A minibinder against an archaeal pyridoxamine 5'-phosphate oxidase domain protein

The binder covered a mixed surface of strands, helical turns and loops, where exposed aromatic rings lay among charged side chains. This surface belonged to the pyridoxamine 5'-phosphate oxidase putative domain-containing protein of Candidatus Marsarchaeota group 2.

Target sequence, possibly one domain of the protein: MAQKWKYAETFTPPAPVVKAKLCGQSVNLLVDTGFSGGVLIPFWMFERMSLLSYLTPDEYYAVMADTRKIRLYTATGVLTLGSKKHTVNTHSSPYIDKKIVGRDFLKRFLLTLNGPKSQLIVNYPTTNHEAVVSSFRL

Starting minibinder, 93 residues: QNLRGKRAVRKEDLKEFALRQREKFKEKRKDVGDDEDDLFELEMQTLRELKKEFKKEFKNYKMSDEERRKYIGAIFTFVVRGNRDLFERYLNQ

Structure prediction before any mutation:
């Protein structure tokens, strides 16, 4: 079952944003293929969702605009798209002001960025996972 | 009975607590270099101590679990970054 959204006009130009629930709370996540992790959120959200109680030893880092390398807090979260729940690596730091979803999560789907229609489409793969991974539909 | 003596949370009480915690962090930060893992460990220790002290200082205040987590998250961000405008925004989330 595909999920479709018009690009969010809160960005200039409008940008592909996934509208989901993270740990039961509504979030708008910018699609960022430059981010290697799962979901990245500001620290106040990370704490509000009690994710510090579920920290994992996974080592993720971000490079800030001032070139500082920071280590991210990482926990297992639950991202709900429509009616389906997905476990997802969820990251944060006091230095994070972004709400984004990256390749660690996006790799699970067939992702379409239809610029002319300003439309983001997230398709679930078929039951033949290996065939779907090798057969991208753009 | 304990709920009847509880004070309403004021933003000024939260800000005063946050400023004290930031001064503690800044002093400890002087002894830590720029290694990201060492800084991460200092931040983790700071957060753990902050949560303990917050619980102690605000035990007689009316505060839901959700409010407590929001305040702790906002305070910790301020302790590490020192950005007052960001802190105010996060307190109002």
């Amino acid at each position: 079952m595909a999920q479709k959204w018009k690009y969010a006009e809160t960005f200039t130009p409008p940008a592909p944003v996934v509208k989901a629930k993270l740990c039961g709370q509504s979030v708008n996540l910018l699609v960022d293929t430059g981010f290697s992790g799962g979901v990245l959120i500001p620290f106040w959200m990370f704490e509000r969702m009690s994710l510090l109680s579920y920290l994992t030893p996974d080592e993720y880092y971000a490079v800030m605009a001032d070139t500082r390398k920071i280590r991210l807090y990482t926990a297992t979260g639950v991202l709900t798209l429509g009616s389906k729940k997905h476990t997802v690596n969820t990251h944060s730091s006091p230095y994070i002001d972004k709400k984004i979803v990256g390749r660690d999560f996006l790799k699970r789907f067939l992702l379409t960025l239809n610029g002319p229609k300003s439309q983001l489409i997230v398709n679930y793969p078929t039951t033949n996972h290996e065939a779907v991974v090798s057969s991208f539909r753009l | 009975q304990n709920l009847r003596g509880k004070r309403a949370v004021r933003k000024e009480d939260l800000k005063e607590f946050a400023l004290r915690q930031r001064e503690k962090f800044k002093e400890k930060r002087k002894d830590v270099g720029d290694d990201e893992d060492d800084l991460f460990e200092l931040e983790m220790q700071t957060l753990r101590e902050l949560k303990k002290e917050f619980k102690k200082e605000f035990k007689n205040y009316k505060m839901s679990d959700e409010e407590r987590r929001k305040y702790i998250g906002a305070i910790f961000t301020f302790v590490v970054r020192g950005n007052r405008d960001l802190f105010e925004r996060y307190l109002n989330q």

Binder helix 2 ran from the target's strand residues Tyr61, Lys69, Arg71 and Tyr73 toward Leu52 and Glu47. Helix 3 covered target Phe43 and the loop holding Pro94, Tyr95 and Asp97, while helix 4 reached target Trp44. All structures and shifts in binding were computed, and none was checked by experiment. Each candidate was made from the best design so far, called the parent, and edits always refer to binder positions.

The first candidate, K51R/R81T, was predicted to bind better. On helix 2, Arg51 kept the lysine's salt bridge to target Glu47 and also reached target Leu52. On helix 3, Thr81 stayed against target Pro94 and Tyr95 but gave up the arginine's hydrogen bond to the Pro94 backbone and its salt bridge to Asp97. Binder Arg89 took over that bridge, which may have offset the loss. Neither edit could be credited alone, and both entered the parent.

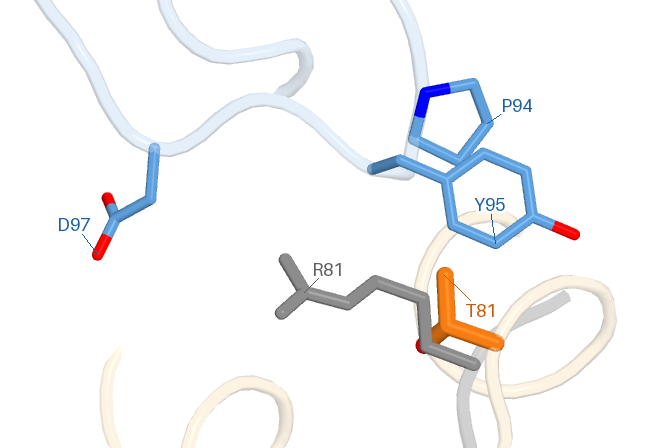
R81T is shown with the old side chain in gray, the new one in orange, and target Pro94, Tyr95 and Asp97 in blue. Dashes in these pictures mark polar contacts in a single prediction; only those that persist from model to model count as bonds in the text.

Y90F, on helix 4, was disfavored by the calculation. The tyrosine had rested against target Trp44 and hydrogen-bonded to target Asp97, whereas phenylalanine held no lasting contact. Binder Arg89 and Gln93 lost their partners too, suggesting that the hydroxyl helped position this end of the binder.

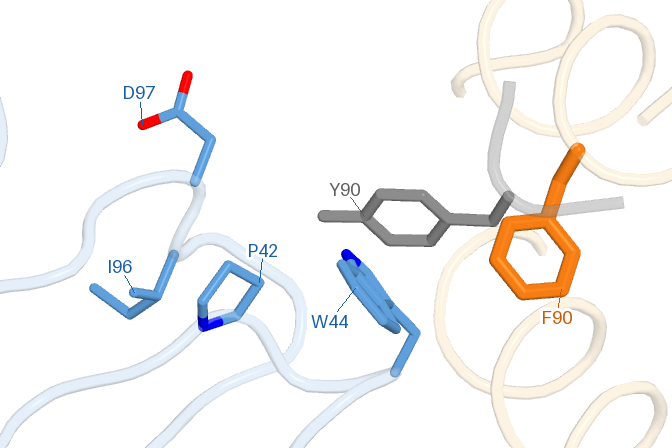
Y90F is shown with target Pro42, Trp44 and Asp97.

F40K/E43I/L47P/Y90F was predicted to bind far worse. In the parent, Phe40 had lain against target Arg71 and Tyr73, Glu43 had hydrogen-bonded to that tyrosine, Leu47 had met target Leu52, and Tyr90 had held target Trp44 and Asp97. The candidate could not be placed reliably, so its contacts were unknown. Proline may have disrupted helix 2, but its effect was not isolated.

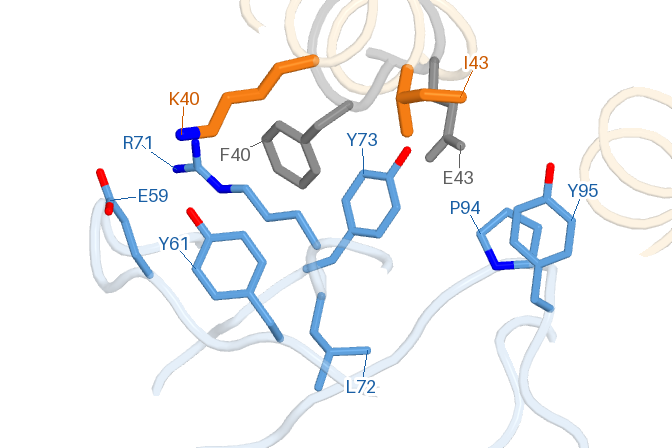
E43I and F40K are laid onto the parent's pose near target Arg71, Tyr73 and Tyr95.

I72A/T81R, both on helix 3, was strongly disfavored. Binder position 72 only grazed target Glu47 with either side chain. Arg81 recovered its bonds to the target's Pro94 backbone and Asp97, while binder Arg89 lost its bridge to Asp97. This exchange hardly explained so large a drop, and the smaller alanine may have weakened the binder's own packing.

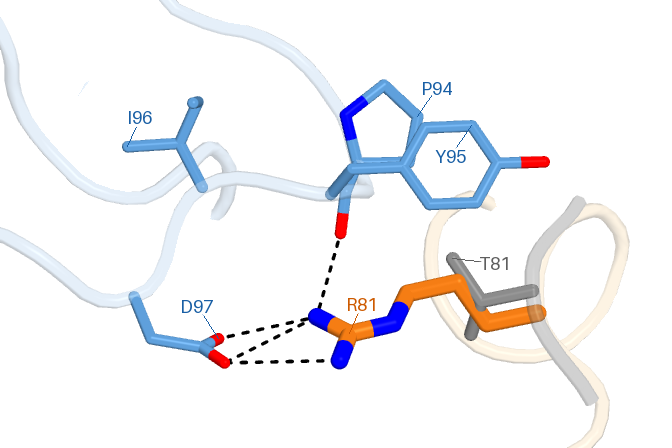
T81R is shown beside target Pro94, Tyr95 and Asp97.

L47M, on helix 2, was predicted to be harmless but brought no gain. The flexible methionine kept the leucine's contact with target Leu52 and extended to target Phe43. Either hydrophobic side chain seemed to suit this patch, and the parent kept leucine.

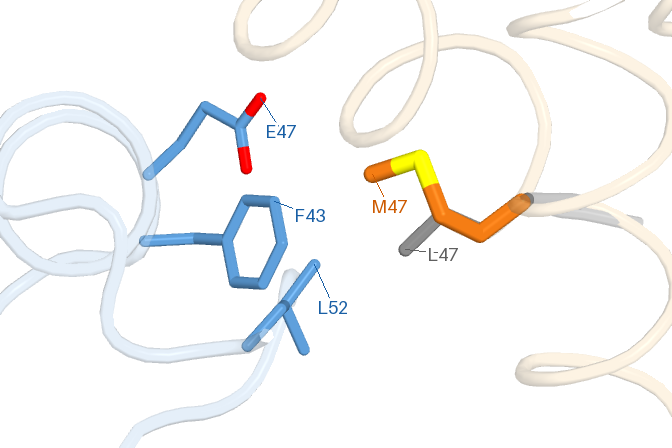
L47M is shown with target Phe43, Glu47 and Leu52.

With D37Q, also on helix 2, the design was predicted to bind worse. Aspartate had hydrogen-bonded to target Tyr61 and formed a salt bridge with target Arg71. Neutral glutamine managed only a hydrogen bond to Arg71, so a short, negatively charged side chain probably fitted better here.

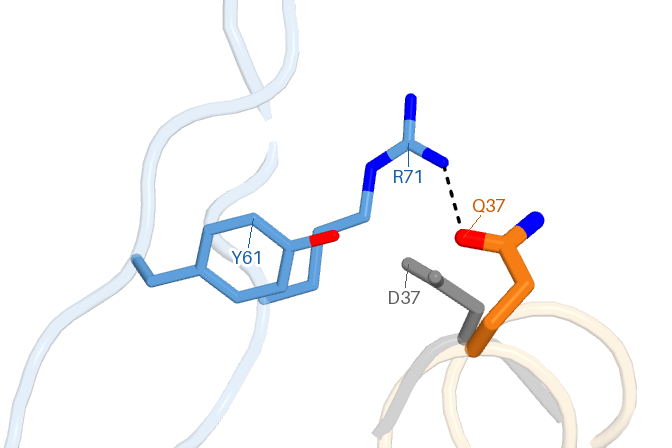
D37Q is shown with target Tyr61 and Arg71.

F40N was predicted to be very harmful. The phenyl ring had lain against target Arg71 and Tyr73, which the small, polar asparagine scarcely reached. A turn away, binder Glu36 lost its hold on target Tyr61 and Lys69. New contacts elsewhere with target Arg48 and Asp97 did not compensate, suggesting that the ring helped seat helix 2 on the strands.

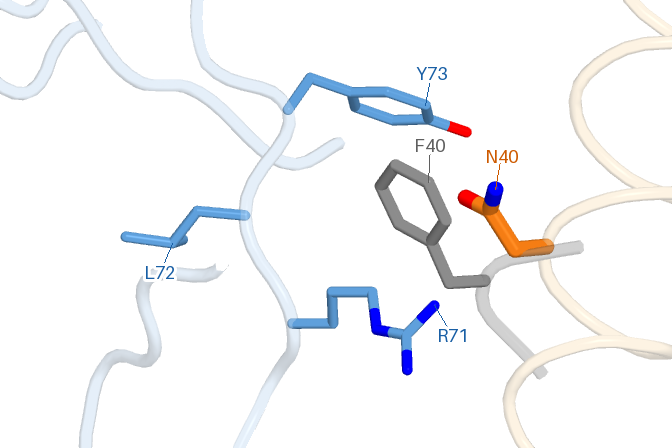
F40N is shown against target Arg71, Leu72 and Tyr73.

M44A/L47A/R69Y/V80L was heavily disfavored by the calculation. In the parent, Met44 had touched target Leu55 and Tyr73, Leu47 target Leu52, Arg69 target Glu47, and Val80 target Pro94 and Tyr95. No trustworthy arrangement emerged for the candidate. The alanines removed hydrophobic surface from helix 2, a plausible cost, but the helix 3 edits could also have been responsible.

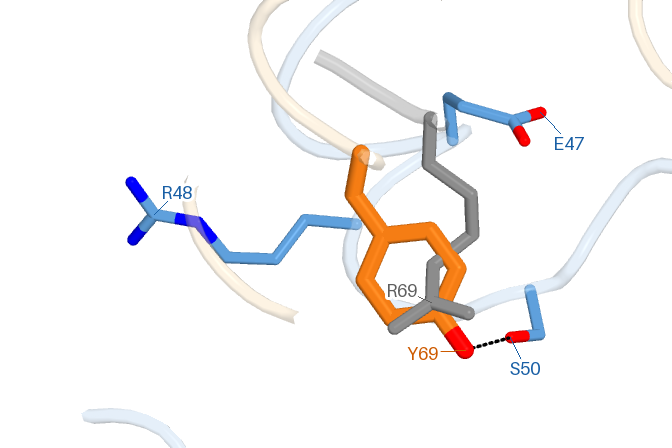
R69Y is shown near target Glu47, Arg48 and Ser50.

For F40L/L86F, the prediction was much worse binding. Leu40 still met target Arg71 and Tyr73, and on helix 4 Phe86 leaned on target Asp97, which the leucine had only brushed. The contacts offered no clear explanation. Leucine may have been a poor substitute for a flat ring at position 40, or the added bulk at 86 may have been unwelcome.

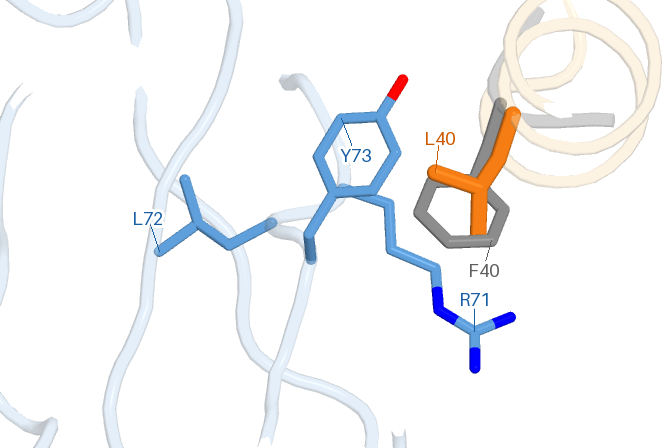
F40L is shown with target Arg71, Leu72 and Tyr73.

Q21L/E43D/N60G/E66Q was favored by the calculation. On helix 2, the shorter Asp43 traded a hydrogen bond to target Tyr73 for one to target Tyr95, whose ring it also touched. Binder Arg29 and Leu39 joined it around Tyr95. On helix 3, Gln66 met target Arg48, where glutamate had made no stable contact. Leu21 in helix 1 and Gly60 in a loop stayed off the interface, like their predecessors.

Elsewhere, binder Leu47 shifted from target Leu52 to Phe43, while binder Met44 and Phe76 let go of target Leu55 and Tyr73, respectively. Closer engagement of Tyr95 may have driven the gain, although no edit was isolated. All four were carried into the new parent.

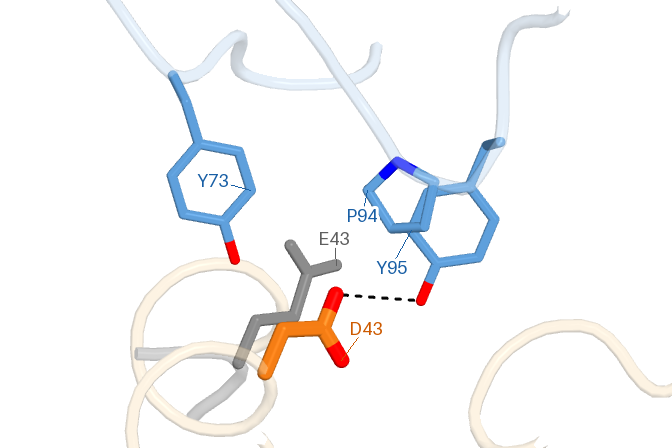
E43D is shown with target Tyr73, Pro94 and Tyr95.

R29D/L39E/M44E/K70N was predicted to bind far worse. Asp29, on helix 1, lost the hydrogen bond to target Tyr95, and Glu39 left that ring for a salt bridge with target Arg68. Binder Asp43 also stopped lying against Tyr95. Glu44 remained on target Tyr73, while Asn70 only skimmed target Trp44, where the lysine had rested. Uncovering Tyr95 and placing charge at formerly hydrophobic positions were both plausible causes.

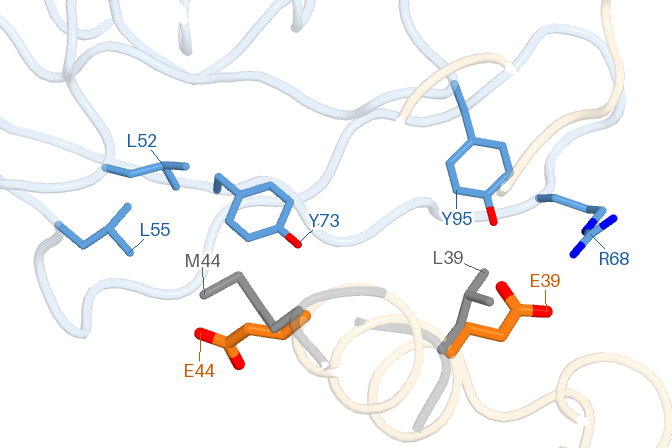
M44E and L39E are shown with target Leu55, Arg68, Tyr73 and Tyr95.

I72V/F76L/V80F/R89N was strongly disfavored. On helix 3, Val72 stayed against target Glu47, Leu76 kept target Phe43 but lost Pro94, and the larger Phe80 added target Phe43 to the valine's loop contacts. Asn89 could not keep the arginine's salt bridge to target Asp97. Hydrogen bonds from binder Arg29 and Asp37 also disappeared, hinting at a broader shift that renewed contacts with target Leu52 and Leu55 did not repay.

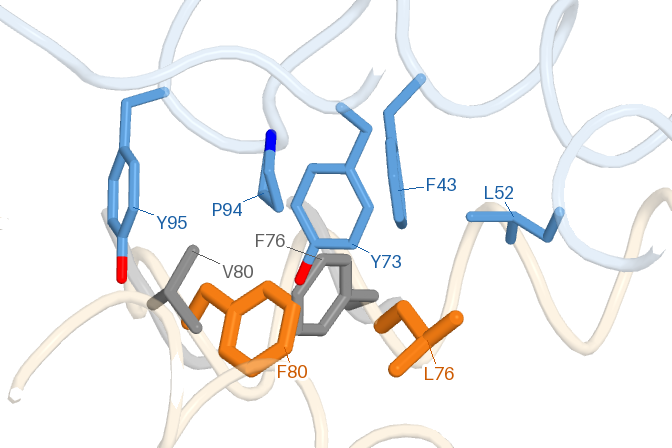
V80F and F76L are shown with target Phe43, Pro94 and Tyr95.

E36D/Y90M was predicted to be very harmful. Glu36 had lain against target Tyr61 and paired with target Lys69, but aspartate, with the same charge and less reach, hardly met the strands. Met90 kept target Trp44 while losing Pro42 and the hydrogen bond to Asp97, and binder Lys70 slipped off Trp44. Either site could have accounted for the decline.

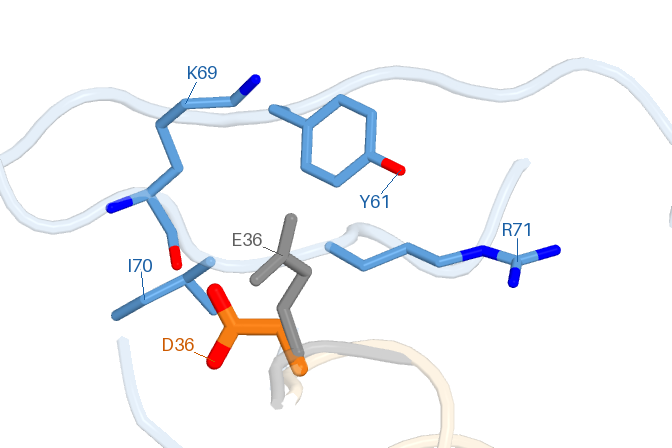
E36D is shown near target Tyr61, Lys69, Ile70 and Arg71.

M44F left predicted binding about the same. Phenylalanine preserved the methionine's contact with target Tyr73 and added target Leu55. This part of helix 2 apparently had room for a ring without needing one, and the parent retained methionine.

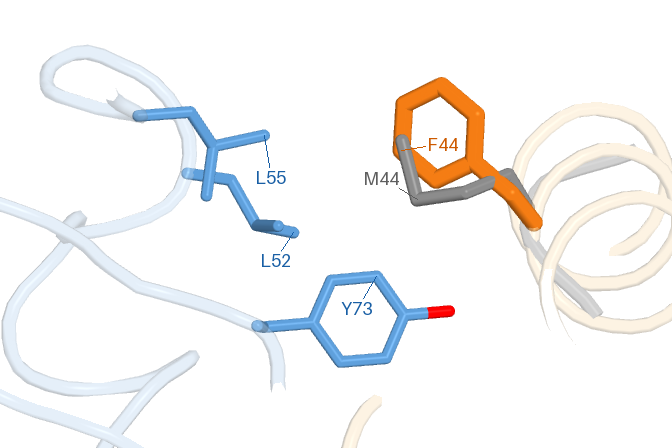
M44F is shown with target Leu52, Leu55 and Tyr73.

With Y90F/Q93E, the design was predicted to bind worse. Phe90 stayed against target Pro42 and Trp44 this time but again lost Asp97. The terminal Glu93 touched target Trp44 as glutamine had, and binder Thr77 lost target Pro94. The missing hydroxyl was a likely contributor, given the result of Y90F alone, though the added charge may also have mattered.

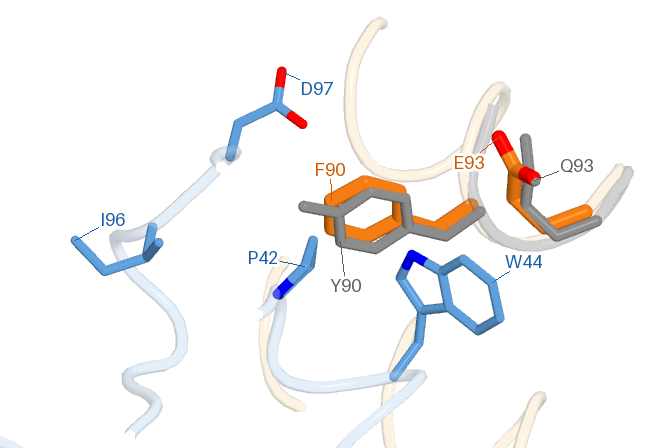
Y90F and Q93E are shown with target Pro42, Trp44 and Asp97.

K70R, on helix 3, was neutral in the calculation. Arginine lay against target Trp44 as lysine had, consistent with either long cation suiting an aromatic face. Binder Gln66 gained a hydrogen bond to target Arg48 without evident benefit, and the edit was not kept.

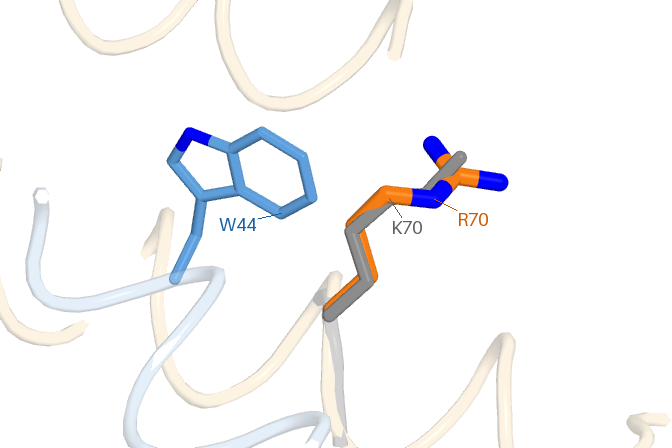
K70R is shown beside target Trp44.

F40D was predicted to bind much worse. Aspartate formed a salt bridge with target Arg71 but gave up the ring's packing against that residue and Tyr73. Binder Glu36 pulled away from target Tyr61 and Lys69, and binder Arg29 lost target Tyr95. A complementary charge apparently could not replace a broad nonpolar surface.

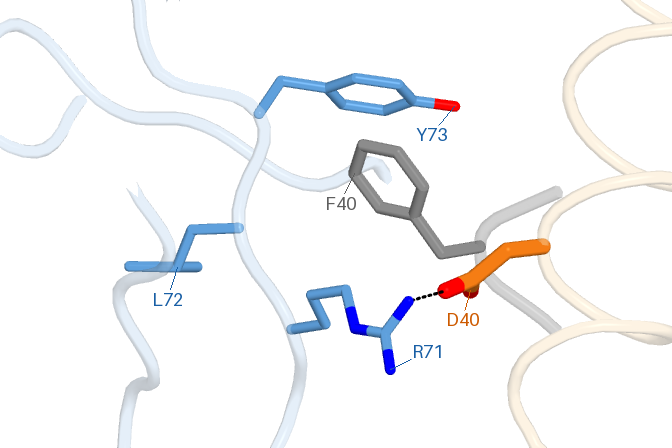
F40D is shown with target Arg71, Leu72 and Tyr73.

F76L, on its own, was predicted to be helpful and was kept. Leucine touched target Phe43 and Pro94 just as phenylalanine had, and the differences appeared on helix 2. Binder Phe40 reached target Leu72, and both Phe40 and Met44 gained backbone hydrogen bonds with target Tyr73, although binder Leu39 left target Tyr95. The smaller side chain may have let helix 2 settle closer to the strands. The earlier decline with I72V/F76L/V80F/R89N therefore probably arose from the other edits or their combination with this one.

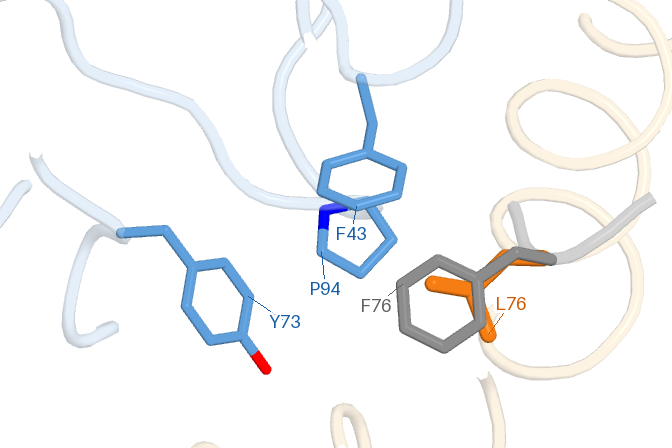
F76L is shown with target Phe43, Tyr73 and Pro94.

The best design overall carried Q21L/E43D/K51R/N60G/E66Q/F76L/R81T and was predicted to bind far better than the start, with a confidently modelled interface.

Final sequence: QNLRGKRAVRKEDLKEFALRLREKFKEKRKDVGDDEDDLFELDMQTLRELRKEFKKEFKGYKMSDQERRKYIGAILTFVVTGNRDLFERYLNQ

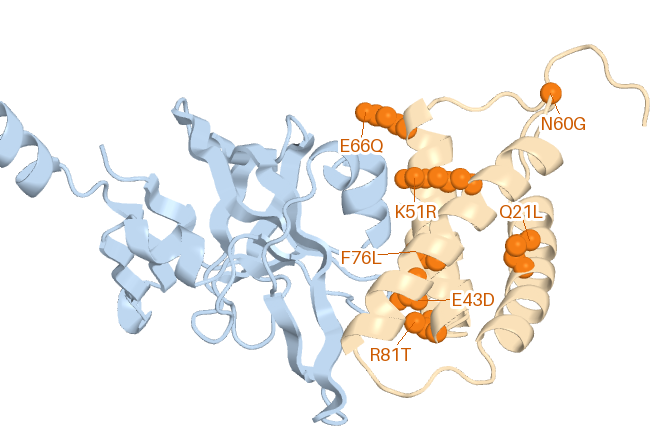
The whole final complex is shown with the target in pale blue, the binder in pale orange, and side chains that differ from the start as orange spheres.

Along the target's strands, the predictions favored a binder with phenylalanine at position 40 against target Arg71 and Tyr73, a glutamate at 36 long enough to reach target Lys69, and an aspartate at 37 engaging target Tyr61 and Arg71. On helix 4 they favored tyrosine at 90, with its ring on target Trp44 and its hydroxyl bonded to target Asp97. Over target Phe43 and Pro94, leucine at 76 was preferred to phenylalanine.

Support for binder Asp43 and Arg29 around target Tyr95, and for binder Val80 and Thr81 on the same loop, came only from combined edits. The same held for binder Arg51, Gln66 and Arg89, which faced target Glu47, Arg48 and Asp97, respectively. Binder positions 44 and 47 each tolerated another hydrophobic residue, and position 70 another cation. The calculations argued against polar replacements for Phe40, neutralizing Asp37 and removing the Tyr90 hydroxyl, and less directly against shortening Glu36 or putting proline, alanines or extra charge on the hydrophobic face of helix 2.